Client: Which surface of the target does this binder cover?

Consultant: It covers a largely nonpolar helical patch and the neighboring loops on ArsD, the arsenical resistance operon trans-acting repressor from Lactobacillaceae. All structures and outcomes here are computed, with nothing measured experimentally.

Client: The target sequence is: MRKVQVYEPALCCSTGVCGPSVDQNLITITLIYNKLKDNPDVEFERYNLKSNPRSFIENSKVLKAIHEKEDDDQLPITLVDGEIVKMGEYPTVKEFEKYTGVSLAKVSQ

The starting design, a 70-residue minibinder, is: SNLSPEEVEKARLLARVMIRLLRRELIRQGYSRRERYRMIRRNLEESLRENPDEGEVAMEVFEEQEAAAQ

The two are predicted to dock like this:
Amino acid sequence: MRKVQVYEPALCCSTGVCGPSVDQNLITITLIYNKLKDNPDVEFERYNLKSNPRSFIENSKVLKAIHEKEDDDQLPITLVDGEIVKMGEYPTVKEFEKYTGVSLAKVSQ
Amino acid sequence: SNLSPEEVEKARLLARVMIRLLRRELIRQGYSRRERYRMIRRNLEESLRENPDEGEVAMEVFEEQEAAAQ
Repeated sequence: MRKVQVYEPALCCSTGVCGPSVDQNLITITLIYNKLKDNPDVEFERYNLKSNPRSFIENSKVLKAIHEKEDDDQLPITLVDGEIVKMGEYPTVKEFEKYTGVSLAKVSQ
Repeated sequence: SNLSPEEVEKARLLARVMIRLLRRELIRQGYSRRERYRMIRRNLEESLRENPDEGEVAMEVFEEQEAAAQ
């Protein structure tokens, strides 16, 4: 089983702050999440800064990454099996395929 | 709150990050200072309902920042 965790900023539709435009990467990760949530070989969890503050508090690697950069805009942060693999951007569909070993080509369509 | 002193300090860090991200985005979208205050406060009130301990810390951080800016 592969564990993928994405720690997300509190800006878009989940907070009501997004404004009128919708981030395409947010749409894409939501489709990937929905595809993977029922796959027994992958544990994919998303944590929102507003809704899931406890999850952030409990992850020292994430807290350190957020605090130690000159640019506080280090979210989203992606971990694979507890190690940070990407910061500041959502992974691409191809990167999610690499992390999970699951074909996701149809999600991007 | 039910947070340990260490957890309170971590919650304060998260609050500063969240509030800064919200302010920056609202500034980018052209909201006035008064509008941003109201929108952020409303967001934090929702957080307080969903996560009382961490939400209380976030509201305190926000109020401290606003008082310092007066």

What happens with the binder replacements Leu21Gln, Gln29Arg and Ser47Phe together?

Consultant: In helix 1, Leu21 grazes several target residues, including Pro9 and Asp73, and Gln29 hydrogen-bonds to the backbone of target Cys18. Ser47, in helix 2, brushes target Lys50. The variant is predicted to be harmless, but only improvements are kept, so the start remains the working design. Gln21 meets target Pro9, Asp73 and the Ala10 backbone, and Phe47 lies against target Lys50 and Pro53. Lost polar links, including that to Cys18, may offset these gains.

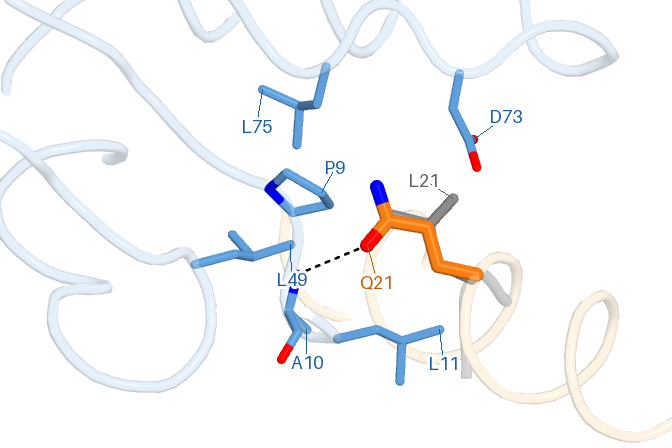
Leu21Gln, with the old side chain gray, the new one orange, and target residues including Pro9, Ala10 and Asp73 blue. Throughout, dashed lines are the polar contacts of just the one model drawn; the text counts only contacts that most of the models share.

Client: What about Leu14Met, Met18Val and Asn43Val?

Consultant: On helix 1, Leu14 nestles among target Leu49, Pro53, Phe56, Ile57 and Leu63, while Met18 touches target Ala10, Leu49 and Lys50. Asn43, on helix 2, also meets that lysine. This variant is far inferior by the score, and its placement cannot be modelled reliably. Disrupted nonpolar packing is plausible, though no single replacement can be blamed.

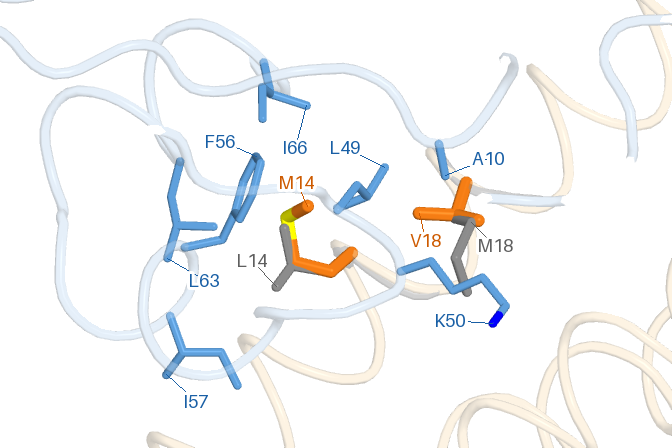
Leu14Met and Met18Val, overlaid on the earlier design's pose, near target Leu49, Lys50, Phe56 and Ile57.

Client: And reversing a charge with Lys10Glu?

Consultant: Lys10, in helix 1, rests against target Ile57 and Leu63. The replacement is predicted to be harmful. Glu10 retains only Leu63, and binder Leu14 slips off target Pro53 and Ile57, although new salt bridges form elsewhere. Lysine's longer hydrocarbon stem probably covers this patch better.

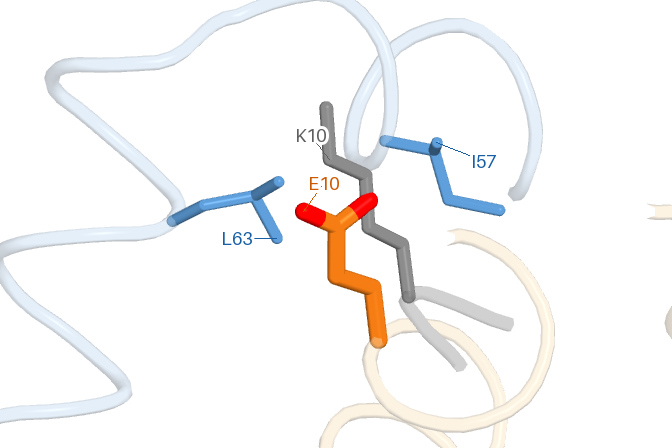
Lys10Glu beside target Ile57 and Leu63.

Client: How does Asn51His fare?

Consultant: Asn51, in a binder loop, hydrogen-bonds to the backbone of target Ser51 and touches target Pro53. By the score, the variant is level with the working design. Histidine preserves both interactions, which may be why little changes.

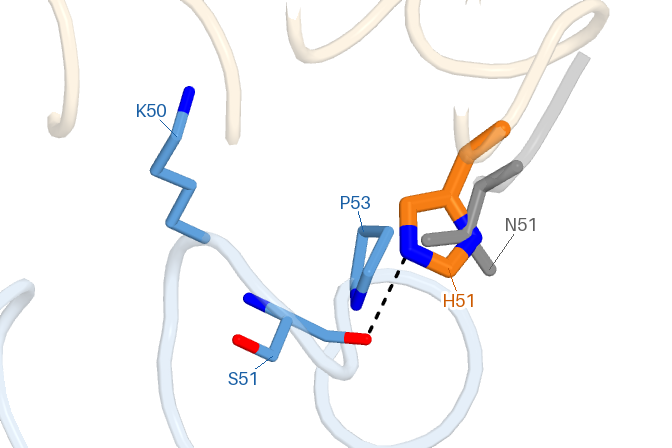
Asn51His with target Lys50, Ser51 and Pro53.

Client: What does Ser47Val do?

Consultant: Ser47 makes only glancing contact with target Lys50. This replacement is predicted to be helpful, and Val47 enters the working design. Valine settles against Lys50, while binder Asn43 gains a hydrogen bond to that lysine and Glu46 presses against it. A small nonpolar group may help hold the lysine among its polar partners.

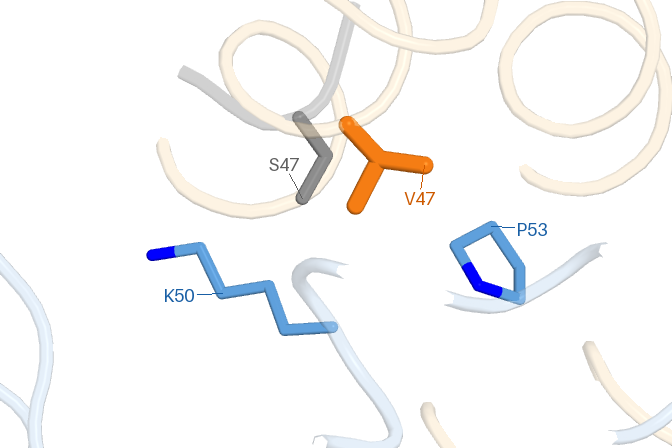
Ser47Val near target Lys50 and Pro53.

Client: With Val47 in place, what about Gln29Phe?

Consultant: Gln29 now just skims target Gly16, Cys18 and Gly19. The replacement is predicted to be harmless and is not kept. The ring contacts target Val17 and Cys18, but binder Leu22 loses Val17, so one contact may simply be traded for another.

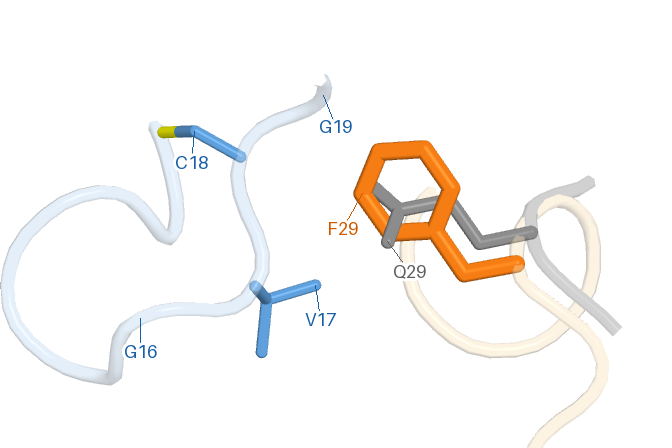
Gln29Phe alongside target Gly16, Val17, Cys18 and Gly19.

Client: And Arg28Lys?

Consultant: Arg28, in helix 1, scarcely reaches target Gly19. The variant is neither superior nor inferior by the score. Lys28 has no lasting target contact, which suggests a peripheral position.

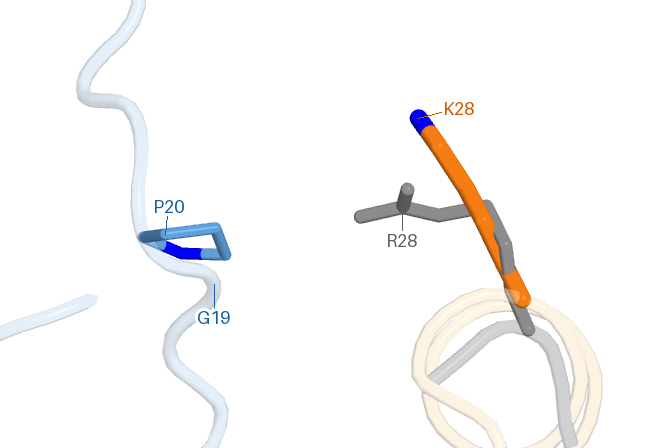
Arg28Lys with target Gly19 and Pro20.

Client: Back in the loop, what comes of Asn51Tyr?

Consultant: Asn51 still engages the target's Ser51 backbone and Pro53. Tyrosine is predicted to be harmful. It keeps both and reaches target Arg54, but binder Glu54 loses Pro53, and other contacts shift. Since histidine is tolerated, the larger ring may be crowding its neighbors.

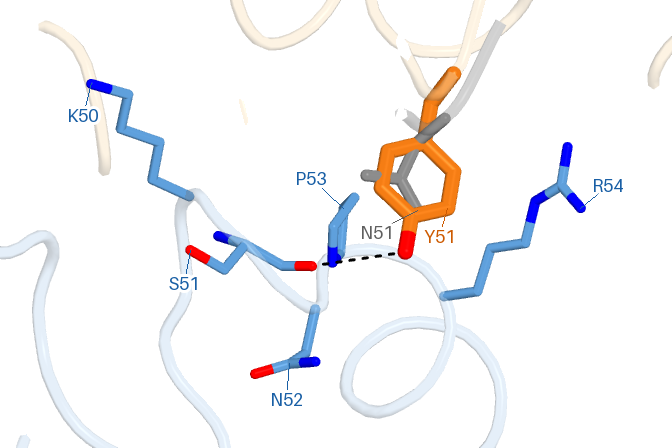
Asn51Tyr near target Ser51, Pro53 and Arg54.

Client: Suppose Leu21Met, Glu25Ala and Glu46Asn come together?

Consultant: On helix 1, Leu21 touches target Asp73 and Glu25 touches target Val17. Glu46, on helix 2, forms a salt bridge with target Lys50 and a hydrogen bond with target Ser14. The combination is inferior by the score. Met21 adds target Leu75, but Ala25 loses contact and Asn46 hardly reaches Lys50. The shorter side chains may be responsible, though their effects cannot be separated.

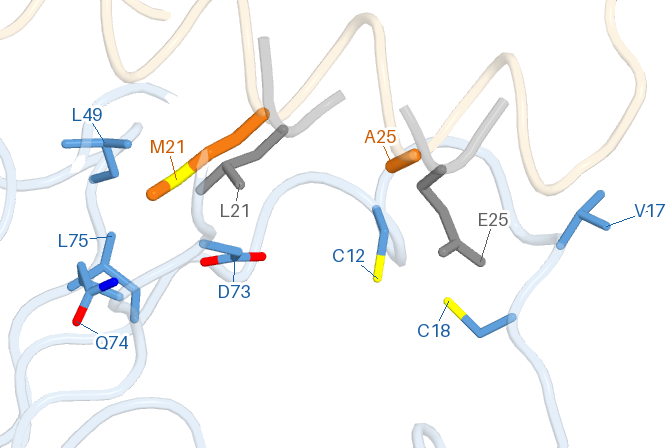
Leu21Met and Glu25Ala with target Val17, Asp73 and Leu75.

Client: What about Glu46Gln alone?

Consultant: Glu46 lies along target Lys50 as well as pairing with its charge. The neutral replacement is predicted to be harmless, and the working design stays. Gln46 still lies along the lysine and hydrogen-bonds to it, so a negative charge seems dispensable here.

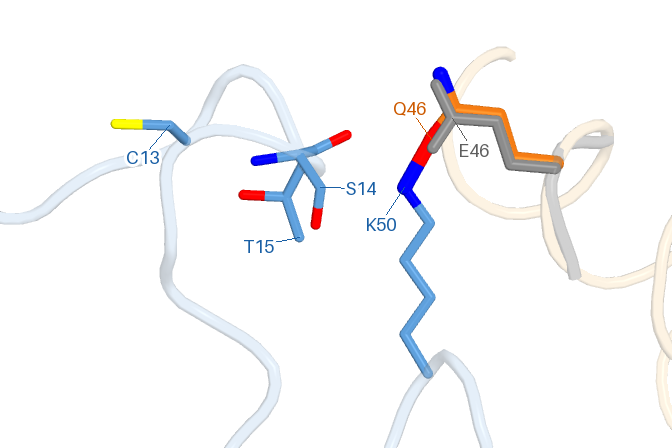
Glu46Gln beside target Ser14, Thr15 and Lys50.

Client: And Glu46His?

Consultant: It replaces the same glutamate, bonded to target Ser14 and Lys50. By the score, this variant is inferior. Histidine touches Lys50 without a salt bridge or hydrogen bond. Together with the glutamine result, that suggests this position needs a polar link to the lysine.

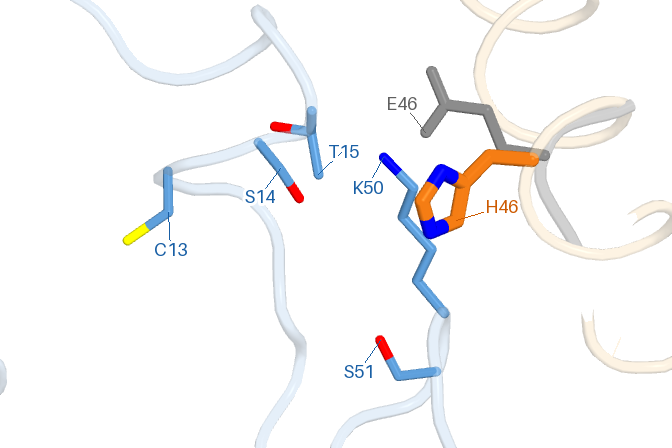
Glu46His near target Ser14, Lys50 and Ser51.

Client: How do Ser4Thr, Leu22Phe and Glu25Gln do together?

Consultant: Ser4, in a binder loop, has no stable target contact, while Leu22 and Glu25 in helix 1 both touch target Val17. The variant is superior by the score, and all three join the working design. Phe22 rests on target Ala10, Gln25 only brushes Val17, and Thr4 stays uninvolved. Binder Glu7 also gains a salt bridge with target Arg54. The ring may fit the target loop better, but its contribution is not isolated.

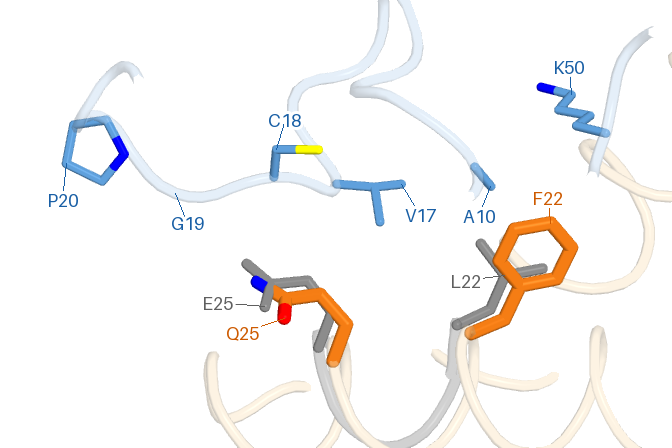
Glu25Gln and Leu22Phe with target Ala10, Val17 and Cys18.

Client: From there, what does Leu14Lys do?

Consultant: Leu14 occupies the target's hydrophobic patch around Leu49, Phe56, Ile57 and Leu63. Lysine is predicted to be harmful. The binder sits differently, with Lys14 touching only Ile57 and Leu63. The likely cause is the cost of burying a charge among nonpolar groups.

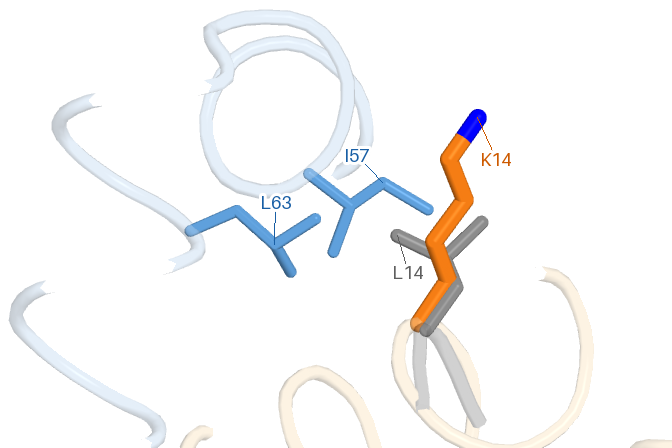
Leu14Lys, with the old binder overlaid on the new pose, beside target Ile57 and Leu63.

Client: What about Glu7Gln?

Consultant: Glu7, early in helix 1, has that salt bridge with target Arg54. The replacement is predicted to be harmless and is not adopted. Gln7 merely grazes target Ile57, but binder Asp53 now pairs with Arg54, perhaps compensating.

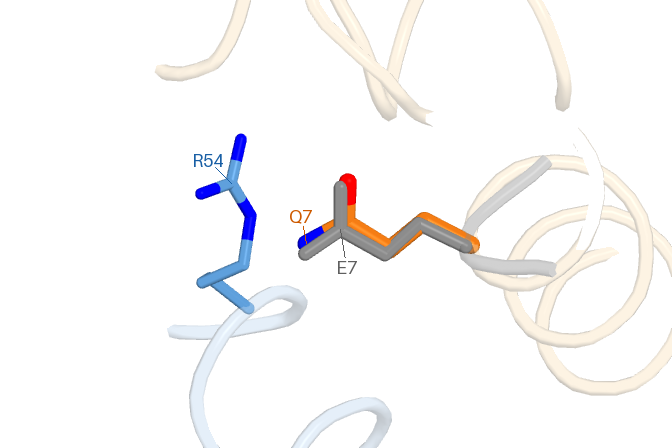
Glu7Gln with target Arg54.

Client: And Phe22Asp?

Consultant: Phe22 leans on target Ala10. The variant is about equal by the score, so phenylalanine stays. Asp22 makes no persistent target contact, and the contacts do not explain why that costs so little. This cautions against crediting the ring for the earlier gain.

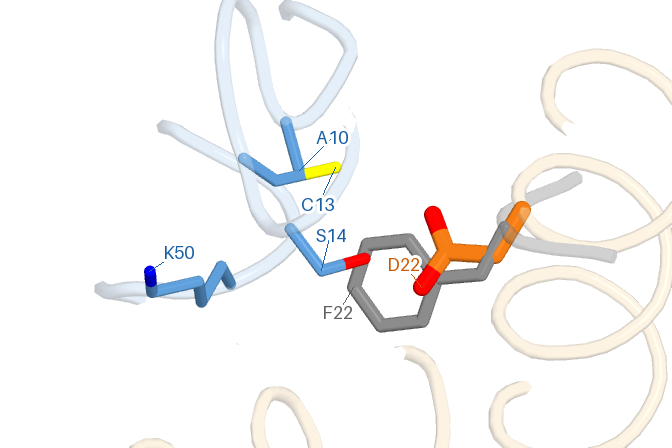
Phe22Asp near target Ala10, Cys13, Ser14 and Lys50.

Client: What happens with Arg20Phe, Glu46Lys and Glu54Lys?

Consultant: Arg20 in helix 1 touches target Glu70. Glu46 pairs with target Lys50, and Glu54 in helix 3 with target Arg54. The set is predicted to be very harmful, and no dependable arrangement of the complex emerges. Repulsion between the new lysines and those positive target residues is plausible, though losing the arginine could also matter.

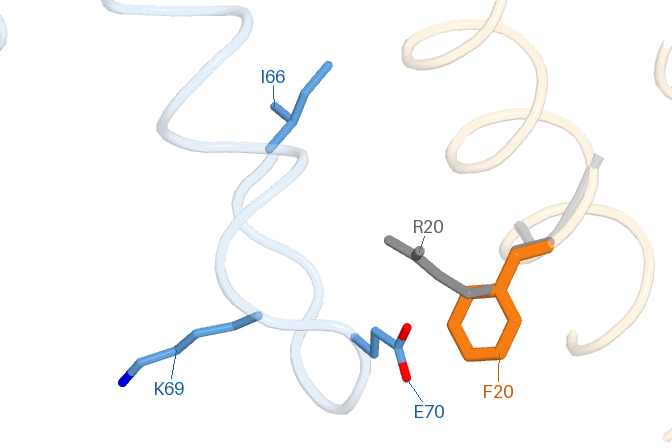
Arg20Phe, overlaid on the earlier design's pose, with target Ile66, Lys69 and Glu70.

Client: How does Leu13Phe fare?

Consultant: Leu13, in helix 1, contacts target Leu63 and His67. Phenylalanine is predicted to be helpful and becomes part of the working design. It lies against target Ile66 and His67, while binder Phe22 gains target Leu11 and Cys12. The broad ring may cover this target helix better and subtly reseat the binder.

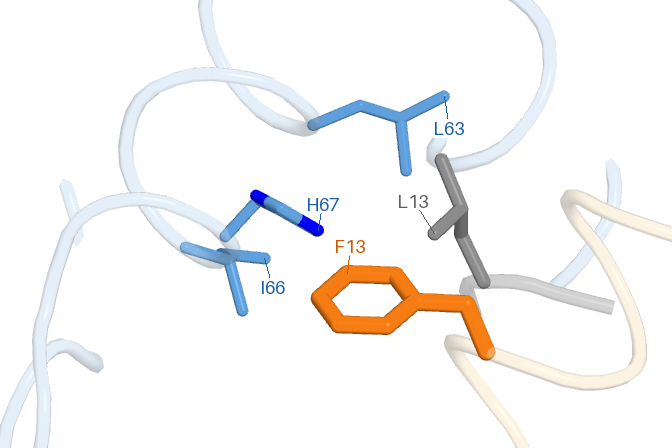
Leu13Phe beside target Leu63, Ile66 and His67.

Client: And Met18Ile?

Consultant: Met18 spans target Leu49 and Lys50. By the score, the variant is far inferior. Ile18 keeps only Leu49, binder Gln25 loses target Leu11, and binder Asn43 loses its hydrogen bond to the backbone of target Cys13. A shorter side chain that branches near the backbone probably cannot match methionine's flexible reach.

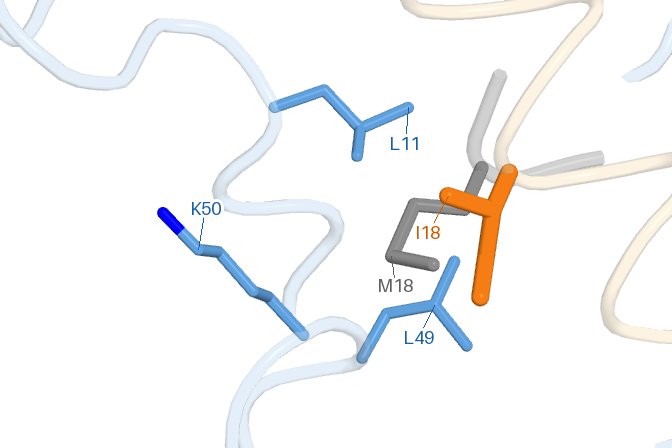
Met18Ile with target Leu11, Leu49 and Lys50.

Client: Which design is best overall?

Consultant: The one carrying Ser4Thr, Leu13Phe, Leu22Phe, Glu25Gln and Ser47Val. It is far superior to the start by the score, and its interface is predicted with confidence.

Its sequence is: SNLTPEEVEKARFLARVMIRLFRRQLIRQGYSRRERYRMIRRNLEEVLRENPDEGEVAMEVFEEQEAAAQ

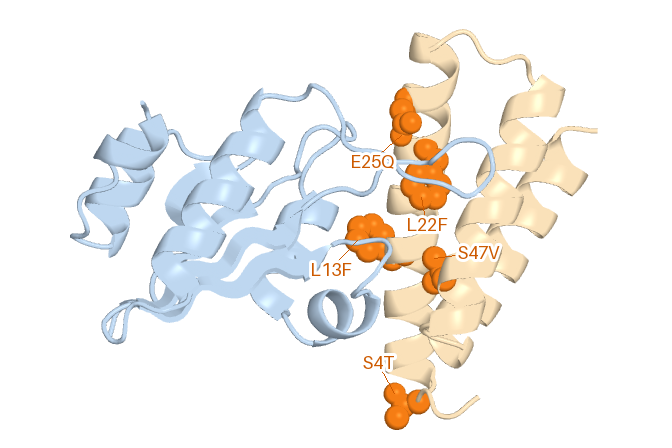
The whole final complex, with the target pale blue, the binder pale orange and side chains that differ from the start as orange spheres.

Client: So what does this target want from a binder?

Consultant: The predictions favor a nonpolar face on helix 1. That means leucine at binder position 14 for target Leu49, Phe56, Ile57 and Leu63, flexible methionine at 18, an aromatic ring at 13 against target Ile66 and His67, and a long stem such as lysine's at 10.

Around target Lys50, they favor a small nonpolar side chain at binder position 47 and glutamate or glutamine at 46, with Asn43 adding a modelled hydrogen bond. Asparagine or histidine suits position 51, while positions 7, 22, 28 and 29 appear more forgiving.

They argue against lysine at 14, glutamate at 10, isoleucine at 18, histidine at 46 and tyrosine at 51. Positive charges facing target Lys50 and Arg54 also look best avoided, although that evidence comes only from combined replacements.